# Side-chain replacements in a nanobody against a DUF4375 protein

The target was a DUF4375 domain-containing protein from Myxococcia.

Target sequence: MQTNTAVVDLTVACVTSVKNACGMELDLTQDTLPILDHYAELIDSPRDELVSLMAPMSGAYFGELLIRHLEDGQWVTDPDDYTGWRLRFERCSLTFNPIGVALEVLLGQEVPDWGAHLQTAPEDRFRVEKALEVFGDVRDRDYYTFTMRFEAIEQAYLGLLNNPAGMAPQP

Starting nanobody, numbered sequentially along the chain: QVQLQESGGGLVQAGGSLRLSCAVSGITSIPSITYWYRQAPGKQRELVAIIDFFGRTYYADSAKGRFTISRDNTKNTVYLQMDNLKPEDTAVYYCNAIVDGSEYWGQGTQVTVSS

The predicted pose of the binder on its target:
């Protein structure tokens, strides 16, 4: 079985790759996340190479960072295809693919069909949209960074957590 | 214990070819990711190629079109085929692998390309 081992190995690979390229260490905290953005700016590769390796490594790292920071979350992985990978959360209905988010950062643009879109139960969609309103004025070059995507996801998570949709049913 | 052993380095004329091998021993799982790096005298170590568990590959610009990374799981060996070698390819080449959440390095093998 390679599911949880694959996430750990991809995360270690991301840390290793950044250390060897930049001489700087990622430590799975928000404080070193700008180093990952710096590394992303150094990569000048065709899209197919980004899809195959760079997005999986940086996306696994990004997801692991989120899990540690939020103290919630678990991977759902697909042994045959990264596009099926997701984070799910115990305390709210949020789900998305951190590898899809990483691909958007690496390409600097929206990438459909990779699960980067933050999904929720239908009754929760308004709460996420409200939490994300502050990001509406952000330029694409600033939005498609790991640092900004982390903040957007954190705000969405907190918006869902502070409303009791995941608790006893409400009208 | 996990060990990586490079081989296949040596002296070659410009335009020639070499095939480097990285044999992995002491494993209970096939490596998830294997890299080739190189370091020339007085320079920082640089990435050459990556191969992952699914066989997907990535190449640095300096290697594209000339180098090919591949894997033989029956021999637990990763290869770097280097064609059309140039003097600027002269370096110590290292393999590096991620196995079960840990990073391992080989000792390196010298490649020298003479003009």
């Amino acid at each position: 079985m390679q599911t949880n081992t694959a996430v750990v190995d991809l995360t270690v690979a991301c840390v290793t790759s950044v250390k060897n390229a930049c001489g700087m260490e990622l430590d799975l905290t928000q404080d070193t996340l700008p180093i990952l953005d710096h590394y992303a700016e150094l990569i000048d590769s065709p899209r197919d190479e980004l899809v195959s390796l760079m997005a999986p490594m940086s996306g696994a790292y990004f997801g692991e960072l989120l899990i540690r920071h939020l103290e919630d979350g678990q991977w759902v992985t697909d042994p045959d295809d990264y596009t099926g990978w997701r984070l799910r959360f115990e305390r709210c209905s949020l789900t998305f693919n951190p590898i899809g988010v990483a691909l958007e950062v690496l390409l600097g643009q929206e990438v459909p069909d990779w699960g980067a879109h933050l999904q929720t139960a239908p009754e929760d969609r308004f709460r996420v949209e409200k939490a994300l309103e502050v990001f509406g004025d952000v330029r694409d070059r600033d939005y498609y960074t790991f640092t900004m995507r982390f903040e957007a996801i954190e705000q969405a998570y907190l918006g869902l957590l502070n409303n009791p949709a995941g608790m006893a049913p409400q009208p | 214990q996990v060990q990586l052993q490079e081989s296949g380095g040596g002296l070659v004329q410009a335009g020639g070819s070499l095939r480097l091998s990285c044999a992995v021993s002491g494993i209970t799982s096939i490596p998830s990711i294997t890299y080739w790096y190189r370091q020339a005298p007085g320079k920082q170590r640089e990435l050459v190629a990556i191969i992952d568990f699914f066989g997907r590959t990535y190449y640095a610009d300096s290697a594209k079109g000339r180098f090919t990374i591949s894997r033989d799981n029956t021999k637990n060996t990763v290869y770097l085929q280097m064609d059309n070698l140039k003097p600027e390819d002269t370096a110590v080449y290292y393999c590096n692998a991620i196995v079960d959440g840990s990073e391992y390095w080989g000792q390196g093998t010298q490649v020298t390309v003479s003009s």

Nothing was measured experimentally; all structures and effects on binding were computed.

## p.Ile33Gly/p.Ile98Thr

For predicted binding, p.Ile33Gly/p.Ile98Thr was strongly detrimental. In the starting binder, Ile33 (CDR1) lay against target Leu10, Ala13 and Met57, and Ile98 (CDR3) against Asp9, Val12 and Ala13. The variant could not be placed reliably, plausibly because it stripped nonpolar surface from this helical patch.

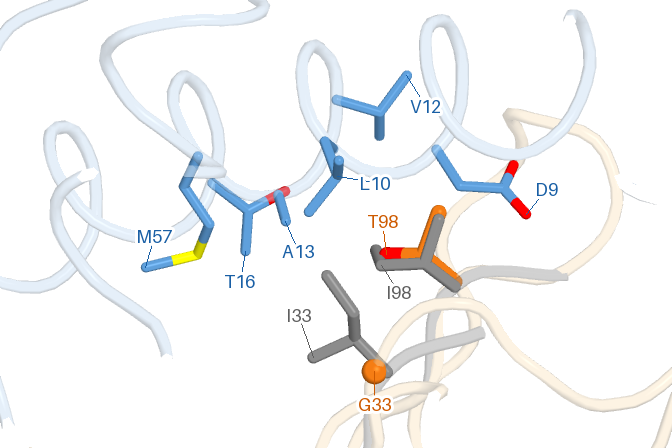
The p.Ile33Gly/p.Ile98Thr variant is laid onto the earlier pose, with old side chains gray, new ones orange and target residues, including Leu10, Val12 and Ala13, blue. These views use one predicted model apiece and draw its polar contacts as dashes; the text goes by what most predictions agree on, which may be fewer bonds.

## p.Tyr35His/p.Thr57Ser/p.Gly101Phe

Introduced into the starting binder, p.Tyr35His/p.Thr57Ser/p.Gly101Phe was a major predicted setback. Binder Tyr35 had hydrogen-bonded to target Ser17 and the Ala13 backbone, Thr57 had grazed Ser52 and Leu53, and the Gly101 backbone had bonded to Asp9. No dependable complex emerged; histidine's shorter reach or phenylalanine's bulk may have been responsible.

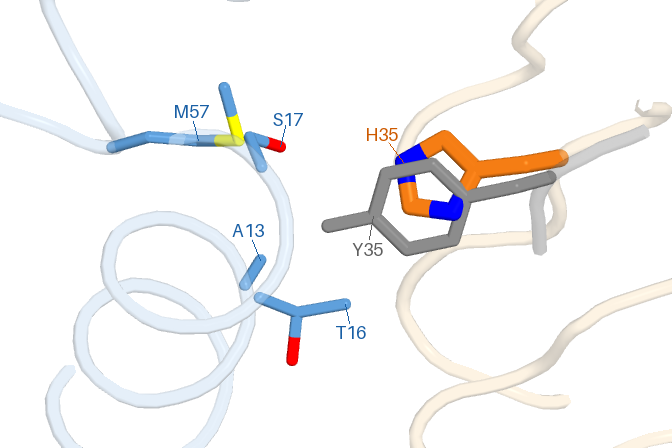
Replacement p.Tyr35His is shown with target Ala13, Thr16, Ser17 and Met57.

## p.Asp100Tyr

The computed reading of p.Asp100Tyr was a probable loss of affinity. This CDR3 position kept its backbone hydrogen bond to target Asp9. Elsewhere, binder Tyr58 exchanged its bond to target Ser45 for contact with Leu53, and binder Trp105 left target Asn20, suggesting an indirect cost.

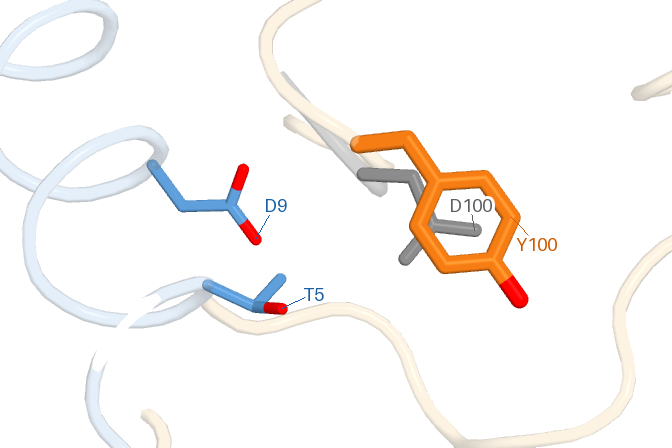
Replacement p.Asp100Tyr is shown with target Thr5 and Asp9.

## p.Phe53Pro/p.Arg56Trp/p.Asp100Glu

With p.Phe53Pro/p.Arg56Trp/p.Asp100Glu adopted, the target was expected to be held far more weakly. Binder Phe53 had lacked a steady partner, Arg56 had rested against target Ser52 and Tyr82, and the Asp100 backbone had bonded to Asp9. The new pose was uncertain. Proline may have distorted CDR2, but its effect was not isolated.

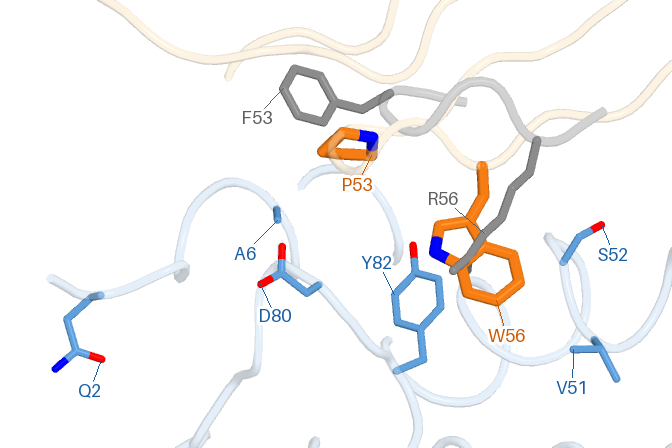
Replacements p.Phe53Pro/p.Arg56Trp are shown with target Ala6, Ser52 and Tyr82.

## p.Ser32Thr/p.Phe53Ile/p.Arg56Lys

For p.Ser32Thr/p.Phe53Ile/p.Arg56Lys, predicted affinity was essentially flat. Binder Thr32, still bearing a hydroxyl, preserved the hydrogen bond to target Asp9 and added contact with Leu10. Binder Ile53 only brushed target Ala6 and Tyr82, while Lys56 gave up arginine's packing and skimmed Leu53. Small gains and losses may have cancelled.

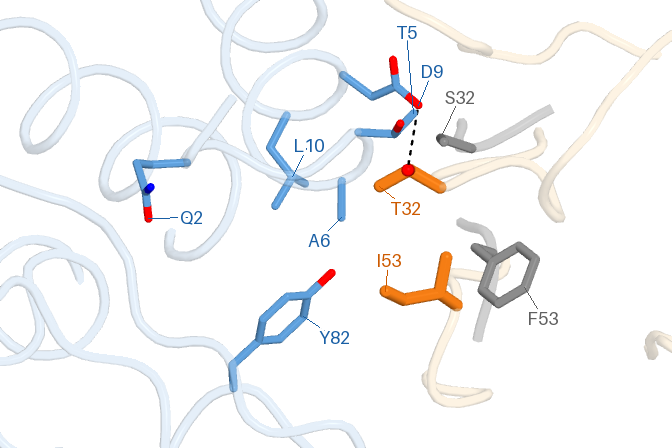
Replacements p.Ser32Thr/p.Phe53Ile are shown with target Ala6, Asp9, Leu10 and Tyr82.

## p.Ile33Phe/p.Asp100Glu/p.Glu103Phe

As far as modelled binding went, p.Ile33Phe/p.Asp100Glu/p.Glu103Phe was very harmful, leaving no trustworthy pose. A ring at binder position 33 may have crowded target Leu10, Ala13 and Met57, and Phe103 could not reproduce glutamate's hydrogen bond to target Thr16. The individual contributions remained unresolved.

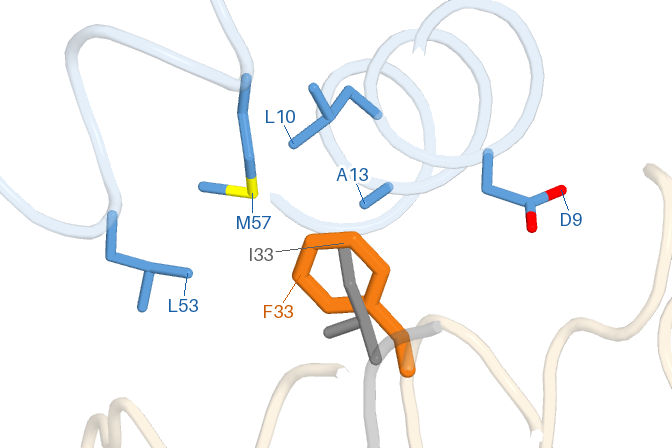
Replacement p.Ile33Phe is shown with target Leu10, Ala13 and Met57.

## p.Arg56Trp

Introduced alone, p.Arg56Trp was a setback for predicted binding. Tryptophan retained target Ser52 but lost Tyr82, and binder Tyr35, Tyr58 and Trp105 also shed contacts. Gains at binder Phe54 and Asp61 did not compensate. The rigid ring perhaps fitted less easily than flexible arginine or lysine.

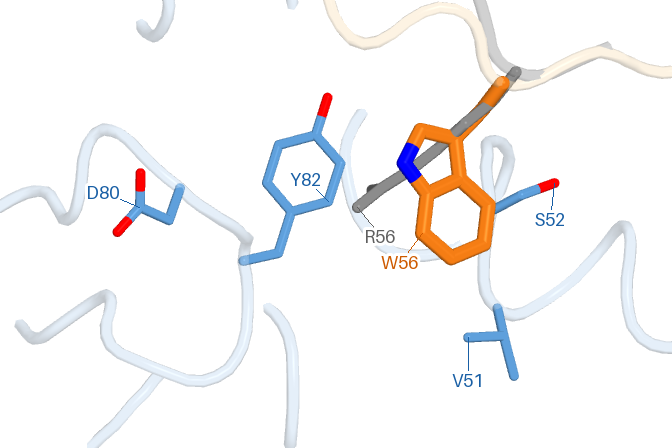
Replacement p.Arg56Trp is shown with target Val51, Ser52, Asp80 and Tyr82.

## p.Tyr58Trp/p.Ile98Thr

The prediction for p.Tyr58Trp/p.Ile98Thr pointed to a large loss of affinity. Binder Tyr58 had bonded to target Ser45 and lain against Glu49 and Met54, while Ile98 had covered Val12 and Ala13. The new contacts could not be established. Both Thr98 variants fared badly, casting suspicion on that smaller, polar residue without isolating it.

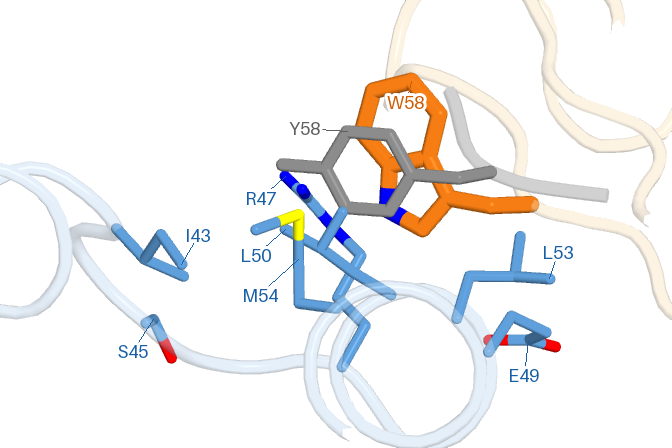
Replacement p.Tyr58Trp is shown with target Ser45, Glu49 and Met54.

## p.Ser32Pro

With p.Ser32Pro in place, the target was predicted to be held far more tightly. Serine's hydrogen bond to target Asp9 disappeared, and proline made no steady contact. However, binder Ile30 gained target Thr5 and Ala6, and Ile33 gained Asp9 while losing Met57. Proline restricts the backbone and may have favorably shaped CDR1. This variant became the current lead.

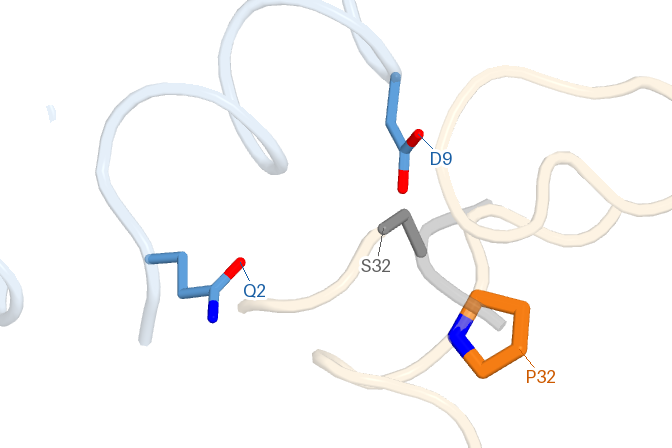
Replacement p.Ser32Pro is shown with target Gln2 and Asp9.

## p.Phe54Leu/p.Glu103Phe

For p.Phe54Leu/p.Glu103Phe, computed affinity was sharply down from the current lead. Binder Phe54 had nestled among target Pro79, Asp80, Tyr82 and Trp85, and Glu103 had bonded to Thr16. Without a reliable pose, the loss of the aromatic face and that of the polar bond were both possible explanations.

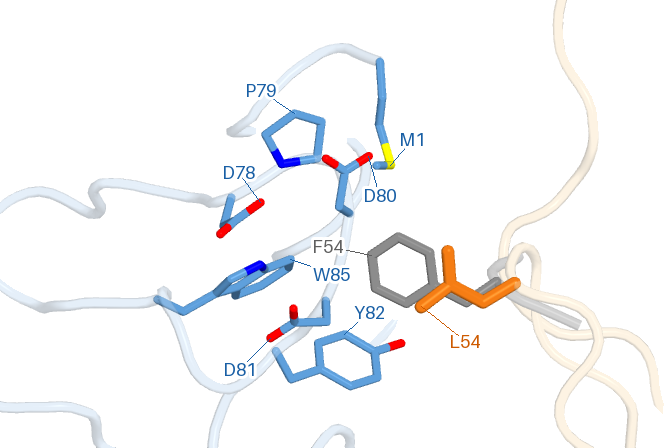
Replacement p.Phe54Leu is laid onto the earlier pose beside target Pro79, Asp80, Tyr82 and Trp85.

## p.Gly55Asn/p.Val99Ala

For predicted binding, p.Gly55Asn/p.Val99Ala was beneficial. Before and after, binder position 55 (CDR2) had no steady partner and position 99 (CDR3) only grazed target Asp9, so the contacts did not explain the gain. Both replacements joined Pro32 in the current lead.

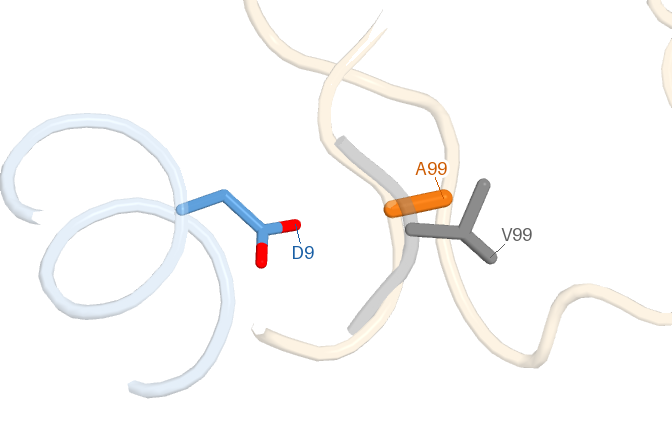
Replacement p.Val99Ala is shown with target Asp9.

## p.Phe53Met/p.Tyr58His

Introduced into the current lead, p.Phe53Met/p.Tyr58His was roughly neutral for modelled binding. Binder position 53 moved from target Met1 to Ala6, Tyr82 and Trp85. Binder His58 kept target Leu50 and Leu53 but lost Glu49, possibly offsetting any benefit from methionine. The variant was not retained.

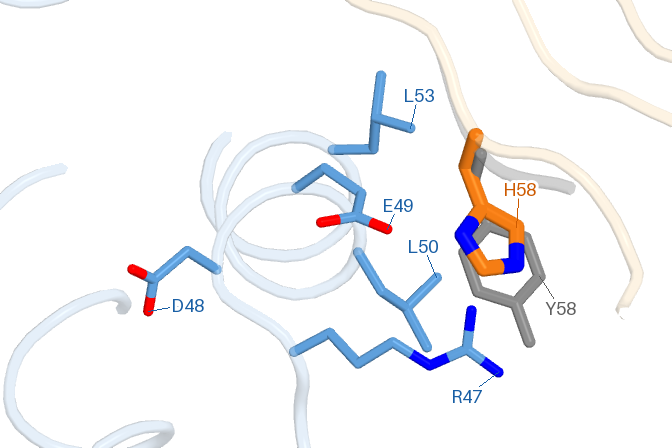
Replacement p.Tyr58His is shown with target Glu49, Leu50 and Leu53.

## p.Phe53Met/p.Phe54Tyr/p.Asp100Glu

The computed reading of p.Phe53Met/p.Phe54Tyr/p.Asp100Glu was a probable gain in affinity. Binder Met53 again reached target Ala6, Tyr82 and Trp85. Tyr54, with its added hydroxyl, traded packing against target Met1 and Pro79 for hydrogen bonds to Trp85 and the Asp78 backbone. Binder Glu100 kept the backbone bond to target Asp9 without aspartate's close approach of like charges. Any of these could have helped, and all entered the current lead.

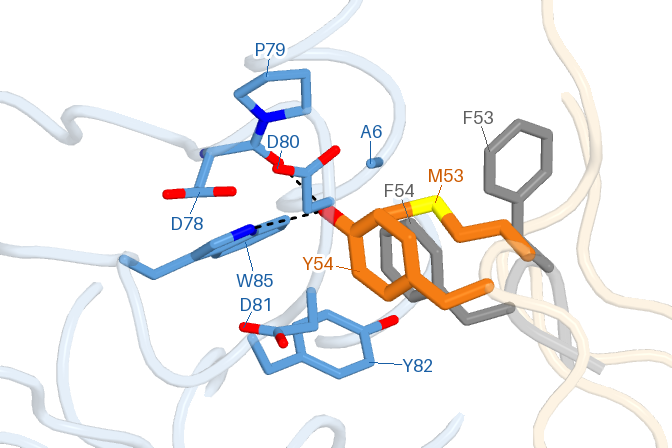
Replacements p.Phe53Met/p.Phe54Tyr are shown with target Ala6, Asp78, Tyr82 and Trp85.

## p.Tyr58Arg

With p.Tyr58Arg adopted, the target was expected to be held much more weakly. Binder Tyr58 had lain against target Arg47, Glu49 and Leu50; arginine instead met Ser52 and formed a salt bridge with Asp48. That ion pair apparently could not replace the ring's packing.

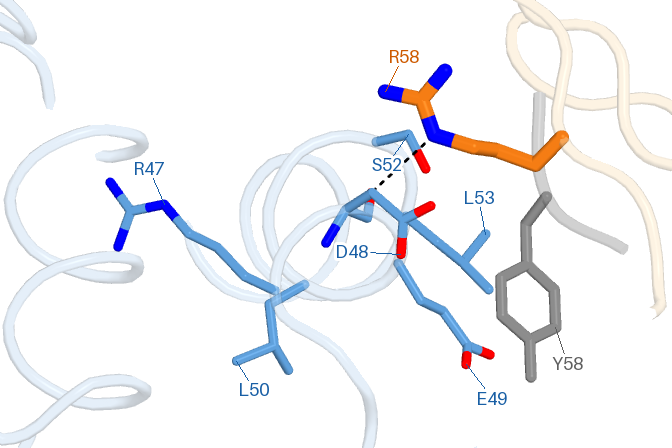
Replacement p.Tyr58Arg is shown with target Arg47, Asp48, Glu49, Leu50 and Ser52.

## p.Ser29Gln/p.Tyr59Ser

For p.Ser29Gln/p.Tyr59Ser, predicted affinity stayed about level. Binder Gln29 kept target Thr5 but lost Gln2. Binder position 59 bonded to target Arg47 through its backbone before and after, which may explain its tolerance of a smaller side chain. The current lead was unchanged.

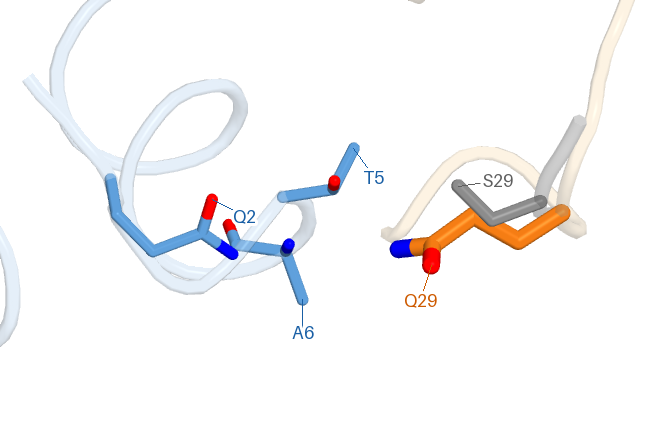
Replacement p.Ser29Gln is shown with target Gln2, Thr5 and Ala6.

## p.Tyr58Glu

As far as computed binding went, p.Tyr58Glu was detrimental. Glutamate touched target Glu49, Leu50 and Leu53 but brought negative charge close to Asp48 and Glu49, probably causing repulsion. The salt bridge from binder Asp61 to target Arg47 also disappeared.

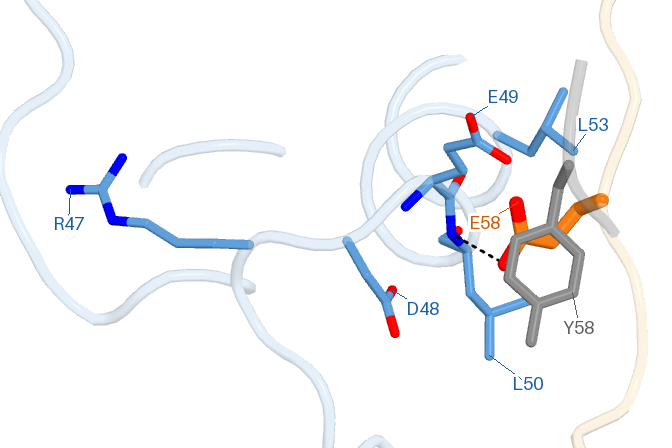
Replacement p.Tyr58Glu is shown with target Arg47, Asp48, Glu49 and Leu50.

## The resulting design

The best design carried p.Ser32Pro/p.Phe53Met/p.Phe54Tyr/p.Gly55Asn/p.Val99Ala/p.Asp100Glu. Its interface was confidently modelled, and its predicted binding far surpassed that of the starting nanobody.

Final sequence: QVQLQESGGGLVQAGGSLRLSCAVSGITSIPPITYWYRQAPGKQRELVAIIDMYNRTYYADSAKGRFTISRDNTKNTVYLQMDNLKPEDTAVYYCNAIAEGSEYWGQGTQVTVSS

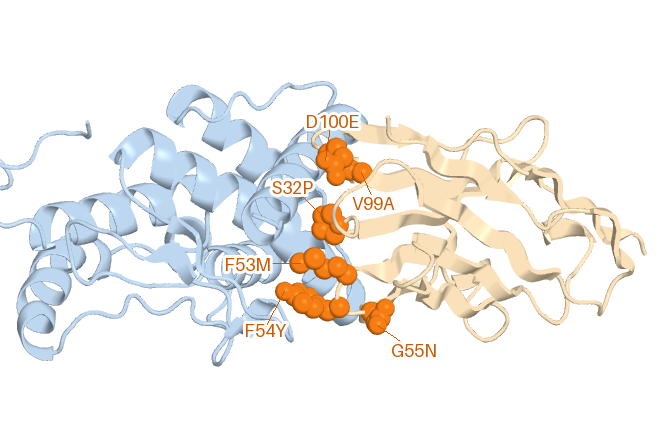
The final complex shows the target in pale blue and the binder in pale orange, with replaced side chains as orange spheres.

## What this target wants from a binder

Along the target's first helix, the predictions favored proline at binder position 32, which finally rested against target Asp9 and Leu10. Binder Ile98 covered target Val12 and Ala13, Ile33 reached nearby Met57, and the backbones of Glu100 and Gly101 bonded to Asp9. Variants altering Ile33, Ile98 or Gly101 fared badly, although always with other replacements present.

At the target loop from Asp78 to Trp85, the predictions favored flexible, nonpolar Met53 and a hydrogen-bonding aromatic, Tyr54, in the binder. These earned their place jointly with Glu100, just as Asn55 and Ala99 were supported only as a pair.

Around target Arg47 to Leu50, they favored a ring at binder position 58, with tyrosine retained and histidine tolerated alongside Met53, supported by salt bridges from framework Asp61 and Lys64. The clearest binder choices to avoid were arginine or glutamate at 58, tryptophan at 56 and tyrosine at 100.